# Shaping a minibinder against an RNase H domain

Our target was an RNase H type-1 domain-containing protein from Artemia franciscana, possibly a single domain of it: MLRVGEIGVPPPWEENRISSRLEFNMDQDTPADLAFCMMMEKEYKGYLPLFTDGSKVDEMKHVGAAFWCPFKNVSKKFKLPPESSVFLAEVYAIKKVLEFIEESVEEDKVIICSDSKSAIQAVVNANTRAKPNRDVLICYIKLQDILKKKKVVIQWIPAHIGSLEMK

We started from this 64-residue minibinder: MLEEVLQSALNFMTGENTEEEDVSGEDDSEEEEKEFFRKFAKKSKAQAYVRAALAFVRYREAKQ

The predicted pose of the binder on its target:
């Protein structure tokens, strides 16, 4: 457990520069995919979108994690240890997308889309917890480092954002 | 741009040209690992994300 004020962990009273958005368009008359398009063009113009996923796969034993960057044709998928939860898979996906951003993304503005409010909240608030999960804390630290050079937003989106009715 | 994102979506959905890493610590055969990732593709939110990304590309191109 890292203590507040230790080297590399900023105190909780310092400004949290991580922008997280836990709300998505609630207009009942706007299809979710159109709402996403409008959000990107109106609020996040010029941002590179990346998507994260954590899902249970088989008979309750295995969990997978993934991220996808459409505009760079990059995706990575991971099979996690059998005791992993969906929450931990979403955090792992965020960790891996942050590694990708650090290593390979030249763009100055990125938006990470996740359907897990709990993972987003855990990552962005990791500095306020006495015993954060290891990967949660790693994500927080990486985000702080990336924010020195880039604008980063972690945006909650509904799991059915691109769902299509038949046709 | 649309064609490039379509290929990216296909790769994401199918696992073709996608990096797949087994970090489970289990001693899986290559066939067991491939079966997991095939099942994961079906359970993941990939289809929803693909549709959202394609809608965004079309939306952006229509505004140009």
């Amino acid at each position: 457990m890292l203590r507040v004020g230790e080297i590399g962990v900023p105190p909780p009273w310092e400004e949290n520069r991580i922008s997280s958005r836990l709300e998505f368009n609630m207009d009942q008359d706007t299809p979710a995919d159109l709402a996403f398009c409008m959000m990107m063009e109106k609020e996040y113009k010029g941002y590179l979108p990346l998507f994260t996923d954590g899902s249970k796969v088989d008979e309750m034993k295995h969990v997978g994690a993934a991220f996808w960057c459409p505009f760079k044709n990059v995706s990575k998928k991971f099979k996690l240890p059998p005791e992993s939860s969906v929450f931990l898979a979403e955090v792992y996906a965020i960790k891996k997308v942050l590694e990708f951003i650090e290593e390979s993304v030249e763009e100055d503005k990125v938006i990470i889309c996740s359907d897990s409010k709990s993972a987003i909240q855990a990552v962005v608030n990791a500095n306020t917890r006495a015993k954060p999960n290891r990967d949660v804390l790693i994500c927080y630290i990486k985000l702080q480092d990336i924010l020195k050079k880039k604008k980063v937003v972690i945006q909650w989106i509904p799991a059915h954002i691109g769902s299509l009715e038949m046709k | 741009m649309l064609e490039e994102v379509l290929q990216s979506a296909l790769n994401f959905m199918t696992g073709e040209n996608t990096e797949e890493e087994d970090v489970s610590g289990e001693d899986d055969s290559e066939e067991e690992e491939k079966e997991f990732f095939r099942k994961f593709a079906k359970k993941s939110k990939a289809q929803a994300y693909v549709r959202a990304a394609l809608a965004f590309v079309r939306y952006r191109e229509a505004k140009q």

The site centred on the target's sheet. The binder's strand paired with the edge running from target Ser75 to Lys79, while helix 1 lay against target Trp68 and Phe71. Helix 2 covered target Val57 and Gly64 to Ala66, and helix 3 stretched from target Asp53, past Phe51, to the target helix bearing Phe36 and Met40.

All structures and outcomes here were computed by a model, and none was measured. Each mutant was made from, and compared with, the best design so far, which we'll call the working design.

## The paired strand and its flanking helices

We began with Glu20Pro and Tyr49Phe, and predicted binding was far weaker. The binder could not be placed reliably, leaving no new contacts to read. Proline may have distorted the strand, but position 49 also lost the hydroxyl that had bonded to the backbone of target Thr52.

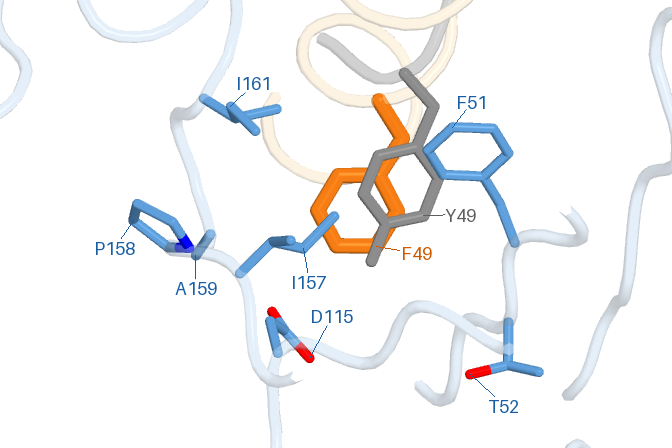
Tyr49Phe, with the old side chain gray, the new one orange, and target residues including Phe51, Thr52 and Ile157 blue. The close-ups each come from a single predicted structure, whose polar contacts are dashed; the description keeps to bonds found in a majority of the models.

Glu20Gln with Arg51Lys was predicted to weaken binding. Position 20 still only grazed target Lys77, and position 51 still met target Gly162, so these contacts don't explain the decline.

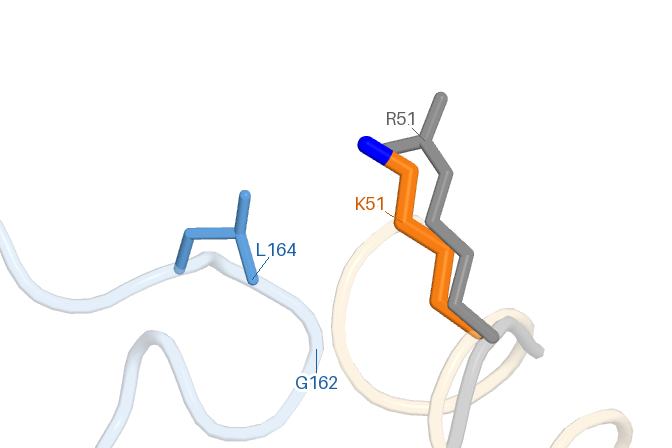
Arg51Lys beside target Gly162 and Leu164.

With Ser24Met and Phe37Lys, the modelled interaction got much weaker, and no trustworthy arrangement emerged. The serine had paired its backbone with target Lys79, and the phenylalanine had covered target Lys77 to Lys79. A positive charge there might be repelled, though either substitution could be responsible.

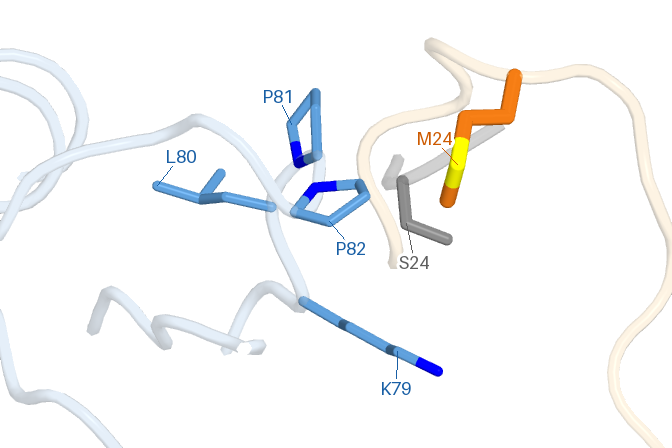
Ser24Met near target Lys79 to Pro82, with the mutant laid onto the earlier design's pose.

Phe12Leu was predicted to diminish binding. The ring had spanned target Trp68, Ser75 and Lys77. Leucine reached only Trp68, and the backbone hydrogen bond to Lys77 disappeared, suggesting that this surface suits a broad aromatic side chain.

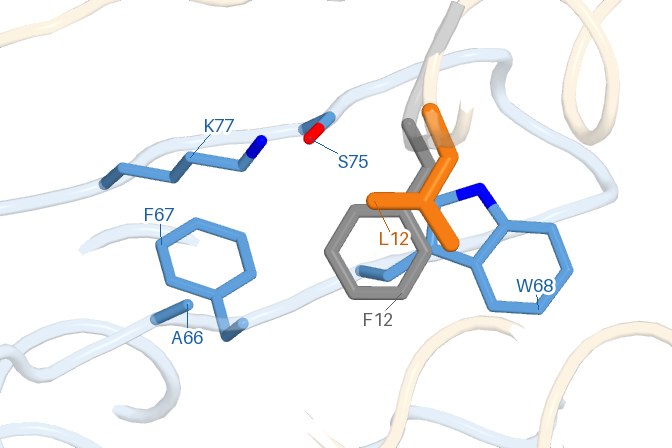
Phe12Leu against target Trp68, Ser75 and Lys77.

## Helices 2 and 3 across the sheet

For Tyr49Phe alone, predicted binding was weaker. The ring kept target Phe51 and Ile157 and met Asp115, but lost Trp68 and the hydrogen bond to Thr52. Perhaps a ring sat less well here without its hydroxyl anchor.

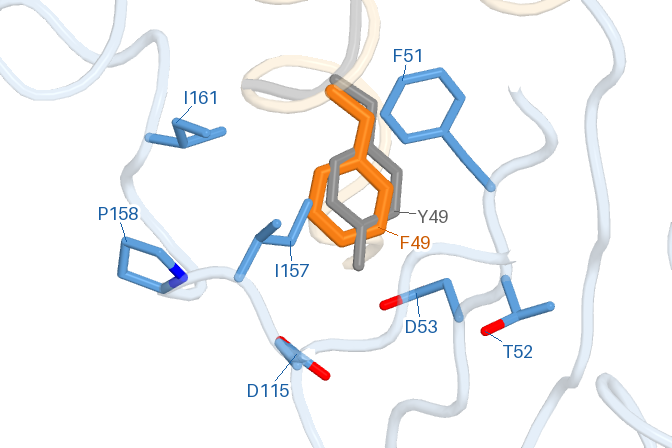
Tyr49Phe among target Phe51, Thr52, Asp115 and Ile157.

Ala46Leu, Tyr49Ile and Val57Ala together were predicted to strengthen binding, and this became the working design. Isoleucine gave up the bond to target Thr52 but held both Phe51 and Trp68, aromatic partners suited to a branched hydrocarbon. The leucine brushed target Asp53 and Lys77, while the alanine largely withdrew from target Phe71. We can't divide the credit, but the Thr52 bond was evidently dispensable in this combination.

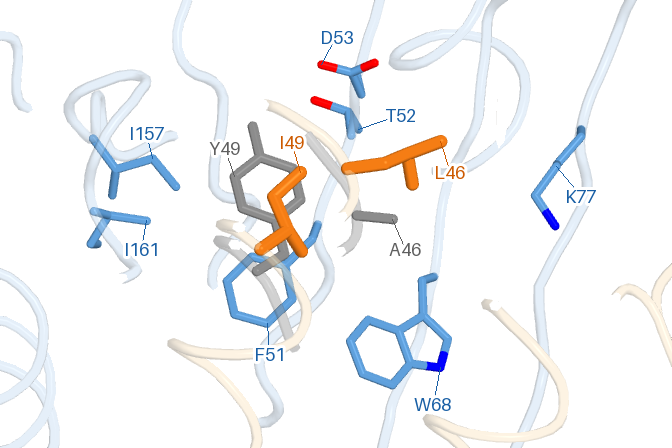
Tyr49Ile and Ala46Leu near target Phe51, Asp53, Trp68 and Lys77.

Phe56Tyr left predicted binding about the same and was not kept. Both rings touched target Phe36, Cys37, Met40, Pro49 and Phe71, a largely nonpolar patch where the hydroxyl found no hydrogen-bond partner.

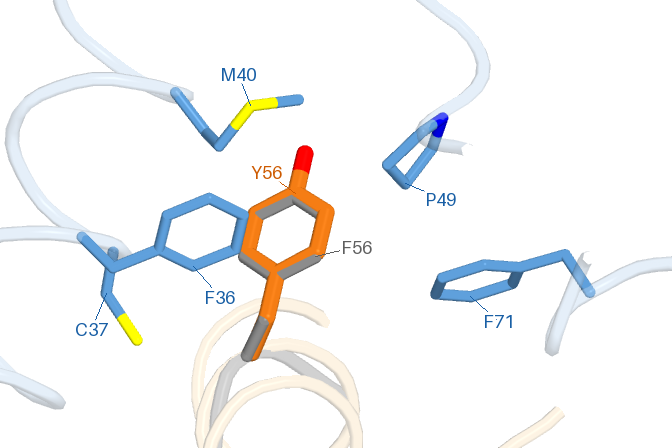
Phe56Tyr against target Phe36, Met40 and Phe71.

Phe40Trp made little difference to the modelled interaction, so phenylalanine stayed. Tryptophan preserved the packing around target Gly64 to Ala66 and added hydrogen bonding to Ser55. Meanwhile, binder Lys43 lost its bond to the backbone of target Lys56, so gains and losses may have cancelled.

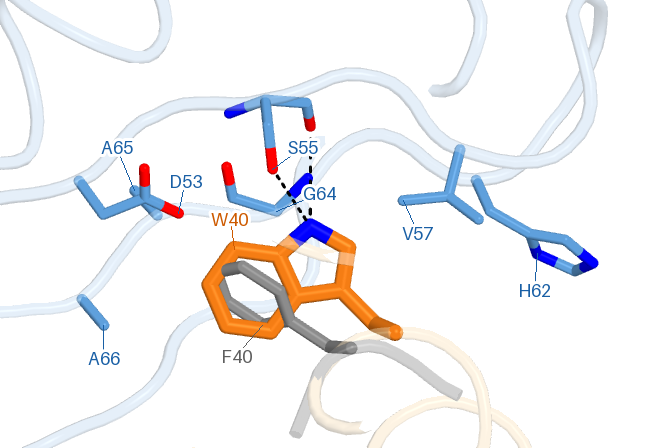
Phe40Trp over target Ser55, Val57 and Gly64 to Ala66.

## The loops beside the strand

With Thr18Lys, predicted binding was essentially unchanged, and the working design stood. Threonine had hydrogen-bonded to target Ser75, whereas lysine found no lasting partner. Binder Glu19 also lost its salt bridge to target Lys76, so this end of the strand seemed forgiving.

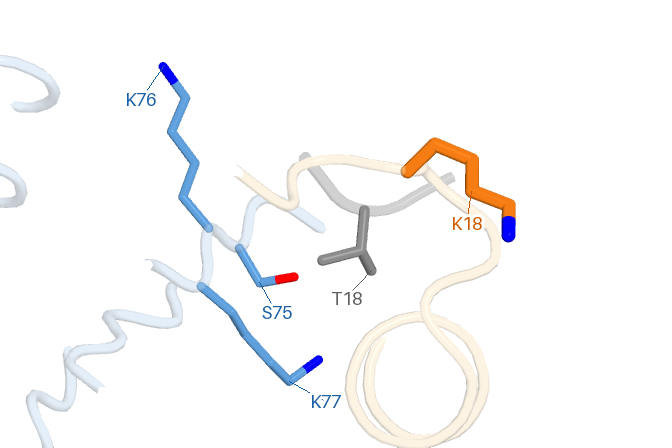
Thr18Lys beside target Ser75, Lys76 and Lys77.

Ser24Ile was predicted to weaken binding sharply. The backbone pairing with target Lys79 vanished, and even binder Thr18 and Glu19 lost their bonds to target Ser75. A bulky side chain may disrupt the loop shape that aligns the strand, which would also fit the earlier mutant containing Ser24Met.

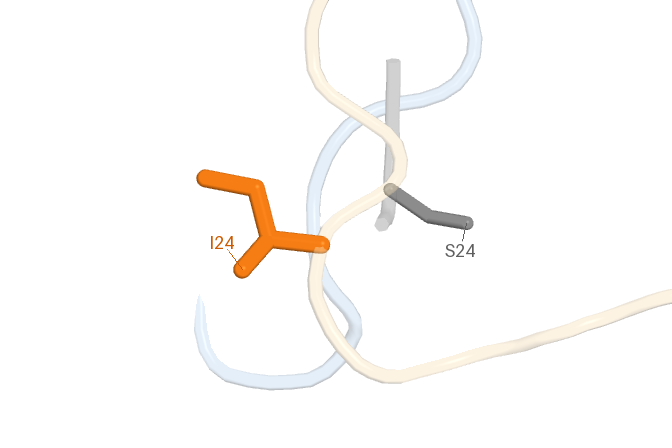
Ser24Ile, with the old binder laid onto the new pose and no target residue close enough to draw.

## Along helices 1 and 3

Ala52Tyr was predicted to boost binding, and it joined the working design. Alanine had touched only target Ile161. Tyrosine also reached target Ala32, Asp33, Phe36, Phe51 and Ile157, and hydrogen-bonded to the backbone of Pro158. It apparently filled a vacant pocket, burying its ring while finding a polar partner.

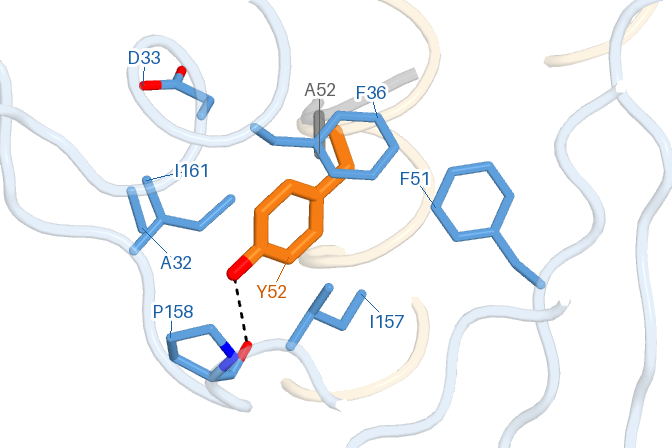
Ala52Tyr among target Phe36, Phe51, Pro158 and Ile161.

Next came Ser8Leu, Thr18Tyr and Lys45Tyr, and the modelled interaction got far weaker. Leucine could not reproduce serine's hydrogen bonds to target Trp68, Pro70 and Asn73. Position 18 let go of target Ser75, and position 45 traded its salt bridge with target Asp115 for packing. Lost polar pairing probably mattered, though no single cause was isolated.

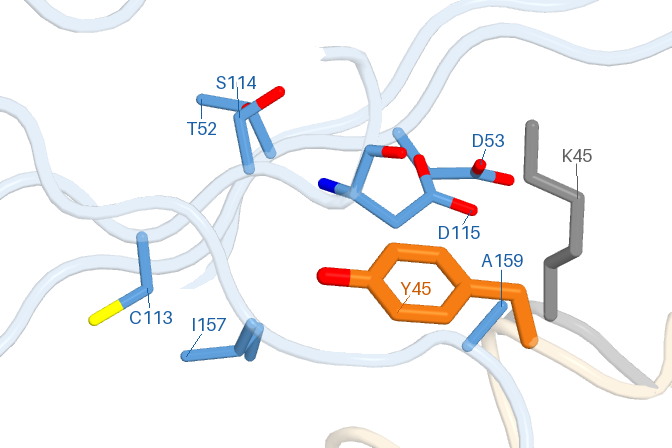
Lys45Tyr near target Asp53, Asp115 and Ala159.

With Gly15Asn and Phe56Leu, predicted binding was stronger, and both were carried forward. Asparagine hydrogen-bonded to target Lys77, which glycine had scarcely reached. Leucine lost target Pro49 but retained the rest of its nonpolar patch, and binder Lys45 gained a salt bridge to target Asp53. Either substitution, or both, could have helped.

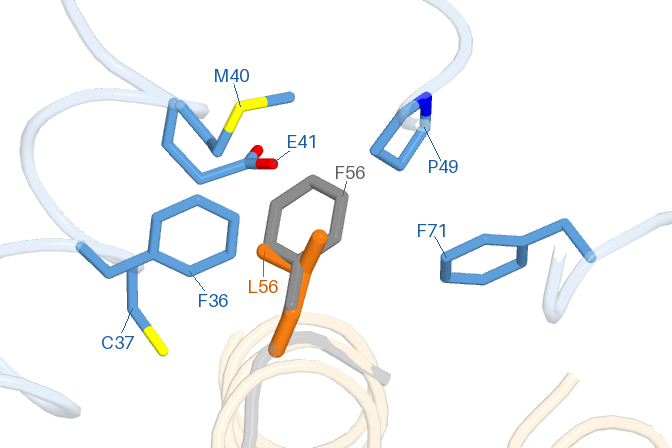
Phe56Leu against target Phe36, Cys37, Met40 and Phe71.

Ala53Ile weakened the modelled interaction. Isoleucine met target Phe51, Trp68 and Pro70, just as alanine had, while binder Ile49 lost touch with target Asp53. The added bulk may have nudged an already snug helix.

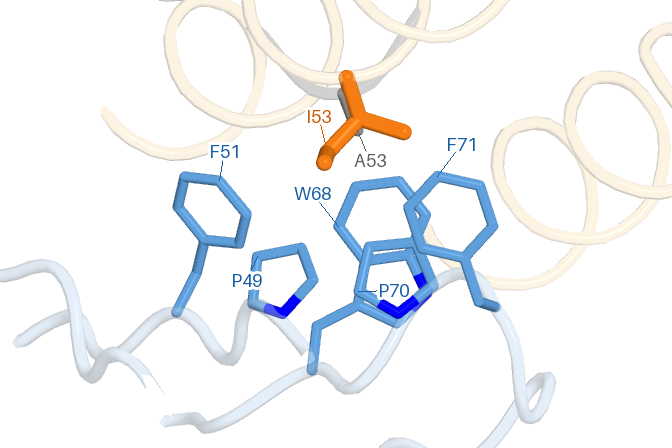
Ala53Ile against target Phe51, Trp68 and Pro70.

## The aromatic contacts and the acidic loop

Phe37Asn with Tyr52Leu was predicted to diminish binding greatly. Asparagine abandoned the ring's packing along target Lys77 to Lys79. Leucine remained in the pocket but no longer reached target Ala32, Ile157 or the Pro158 backbone. Both losses plausibly contributed.

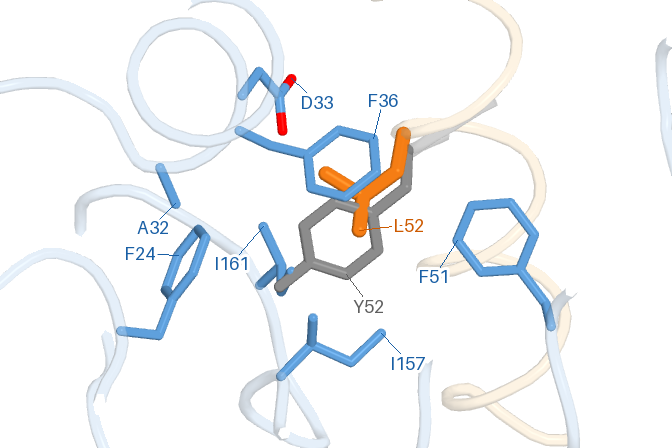
Tyr52Leu among target Ala32, Phe36, Phe51 and Ile157.

For Glu26Asp and Phe36His, predicted binding was weaker. The shorter acid lost its hydrogen bond to target His62 and its salt bridge to Lys79. Histidine bonded to the backbone of target Phe78 but left Val63 and Gly64. Reduced reach and reduced packing were both possible causes.

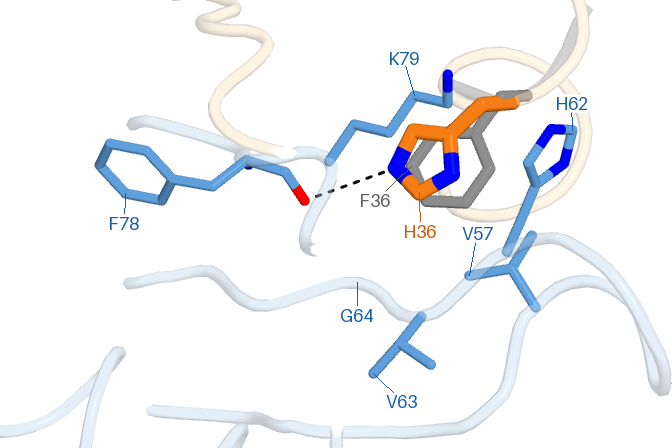
Binder Phe36His near target Val57, His62, Phe78 and Lys79.

Ile49Phe, Tyr52Ala and Leu56Phe made the modelled interaction much weaker. Position 49 lost target Trp68 and Asp53, position 52 retained only target Ile161, and position 56 kept its partners. Given what Ala52Tyr did alone, emptying that pocket likely explains part of the drop.

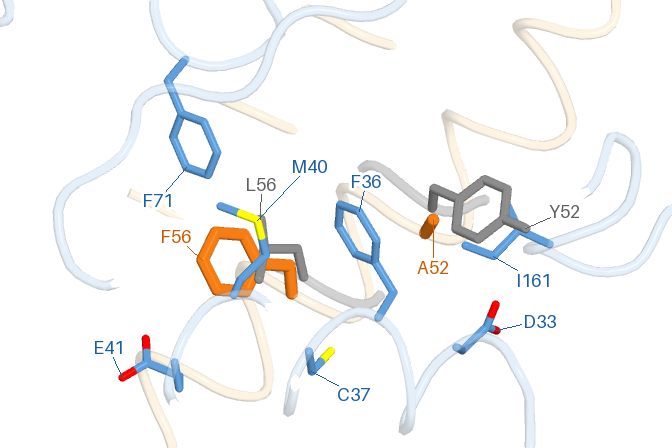
Tyr52Ala and Leu56Phe near target Phe36, Met40, Phe71 and Ile161.

Glu21Leu, Glu26Tyr and Arg51Tyr were predicted to weaken binding severely. Position 21 kept its strand pairing, position 26 lost its links to target His62 and Lys79, and position 51 shifted from target Ile161 to Gly162. Removing acids beside a lysine-rich edge may have been costly, although the effects can't be separated.

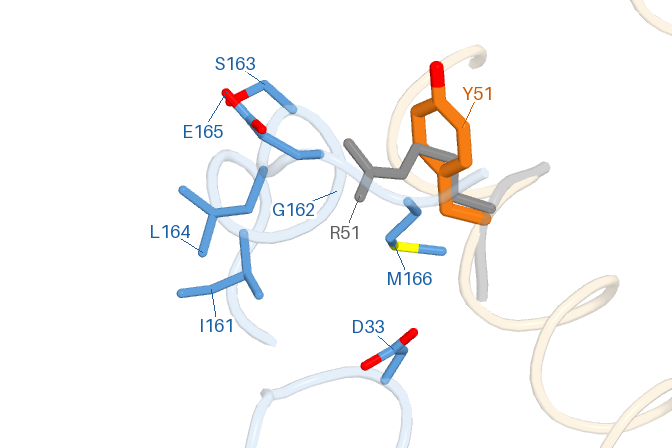
Arg51Tyr near target Asp33, Ile161 and Gly162.

## The whole interface

The best design carried Gly15Asn, Ala46Leu, Tyr49Ile, Ala52Tyr, Phe56Leu and Val57Ala. Its predicted binding was far stronger than the starting design's, and its interface was modelled with confidence.

Here is its sequence: MLEEVLQSALNFMTNENTEEEDVSGEDDSEEEEKEFFRKFAKKSKLQAIVRYALALARYREAKQ

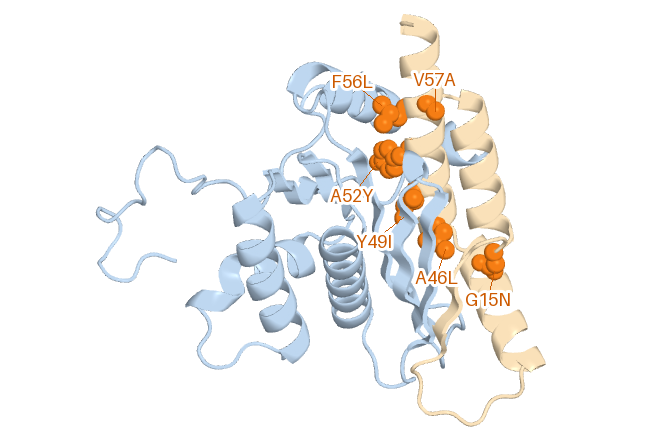
The final complex, with the target pale blue, the binder pale orange, and side chains that differ from the start as orange spheres.

So what does this target want? On the binder's helix 3, the predictions favor tyrosine at 52, the only gain traced to a single substitution, beside a small alanine at 53. Isoleucine at 49 and leucine at 56 suit the nonpolar surface, and lysine at 45 complements target Asp53 and Asp115, though that evidence came from combined substitutions.

Along the target's sheet edge, the predictions favor a paired binder strand, a small serine at 24 and an aromatic ring at 12. More tentatively, they favor phenylalanines at binder positions 36 and 37, hydrogen-bonding side chains at 8 and 15, and glutamate at 26. Position 40 accepts phenylalanine or tryptophan.

They argue against bulk at binder positions 24 and 53, phenylalanine at 49, smaller side chains at 12 and 52, and giving up the charged pairings at 26 and 45.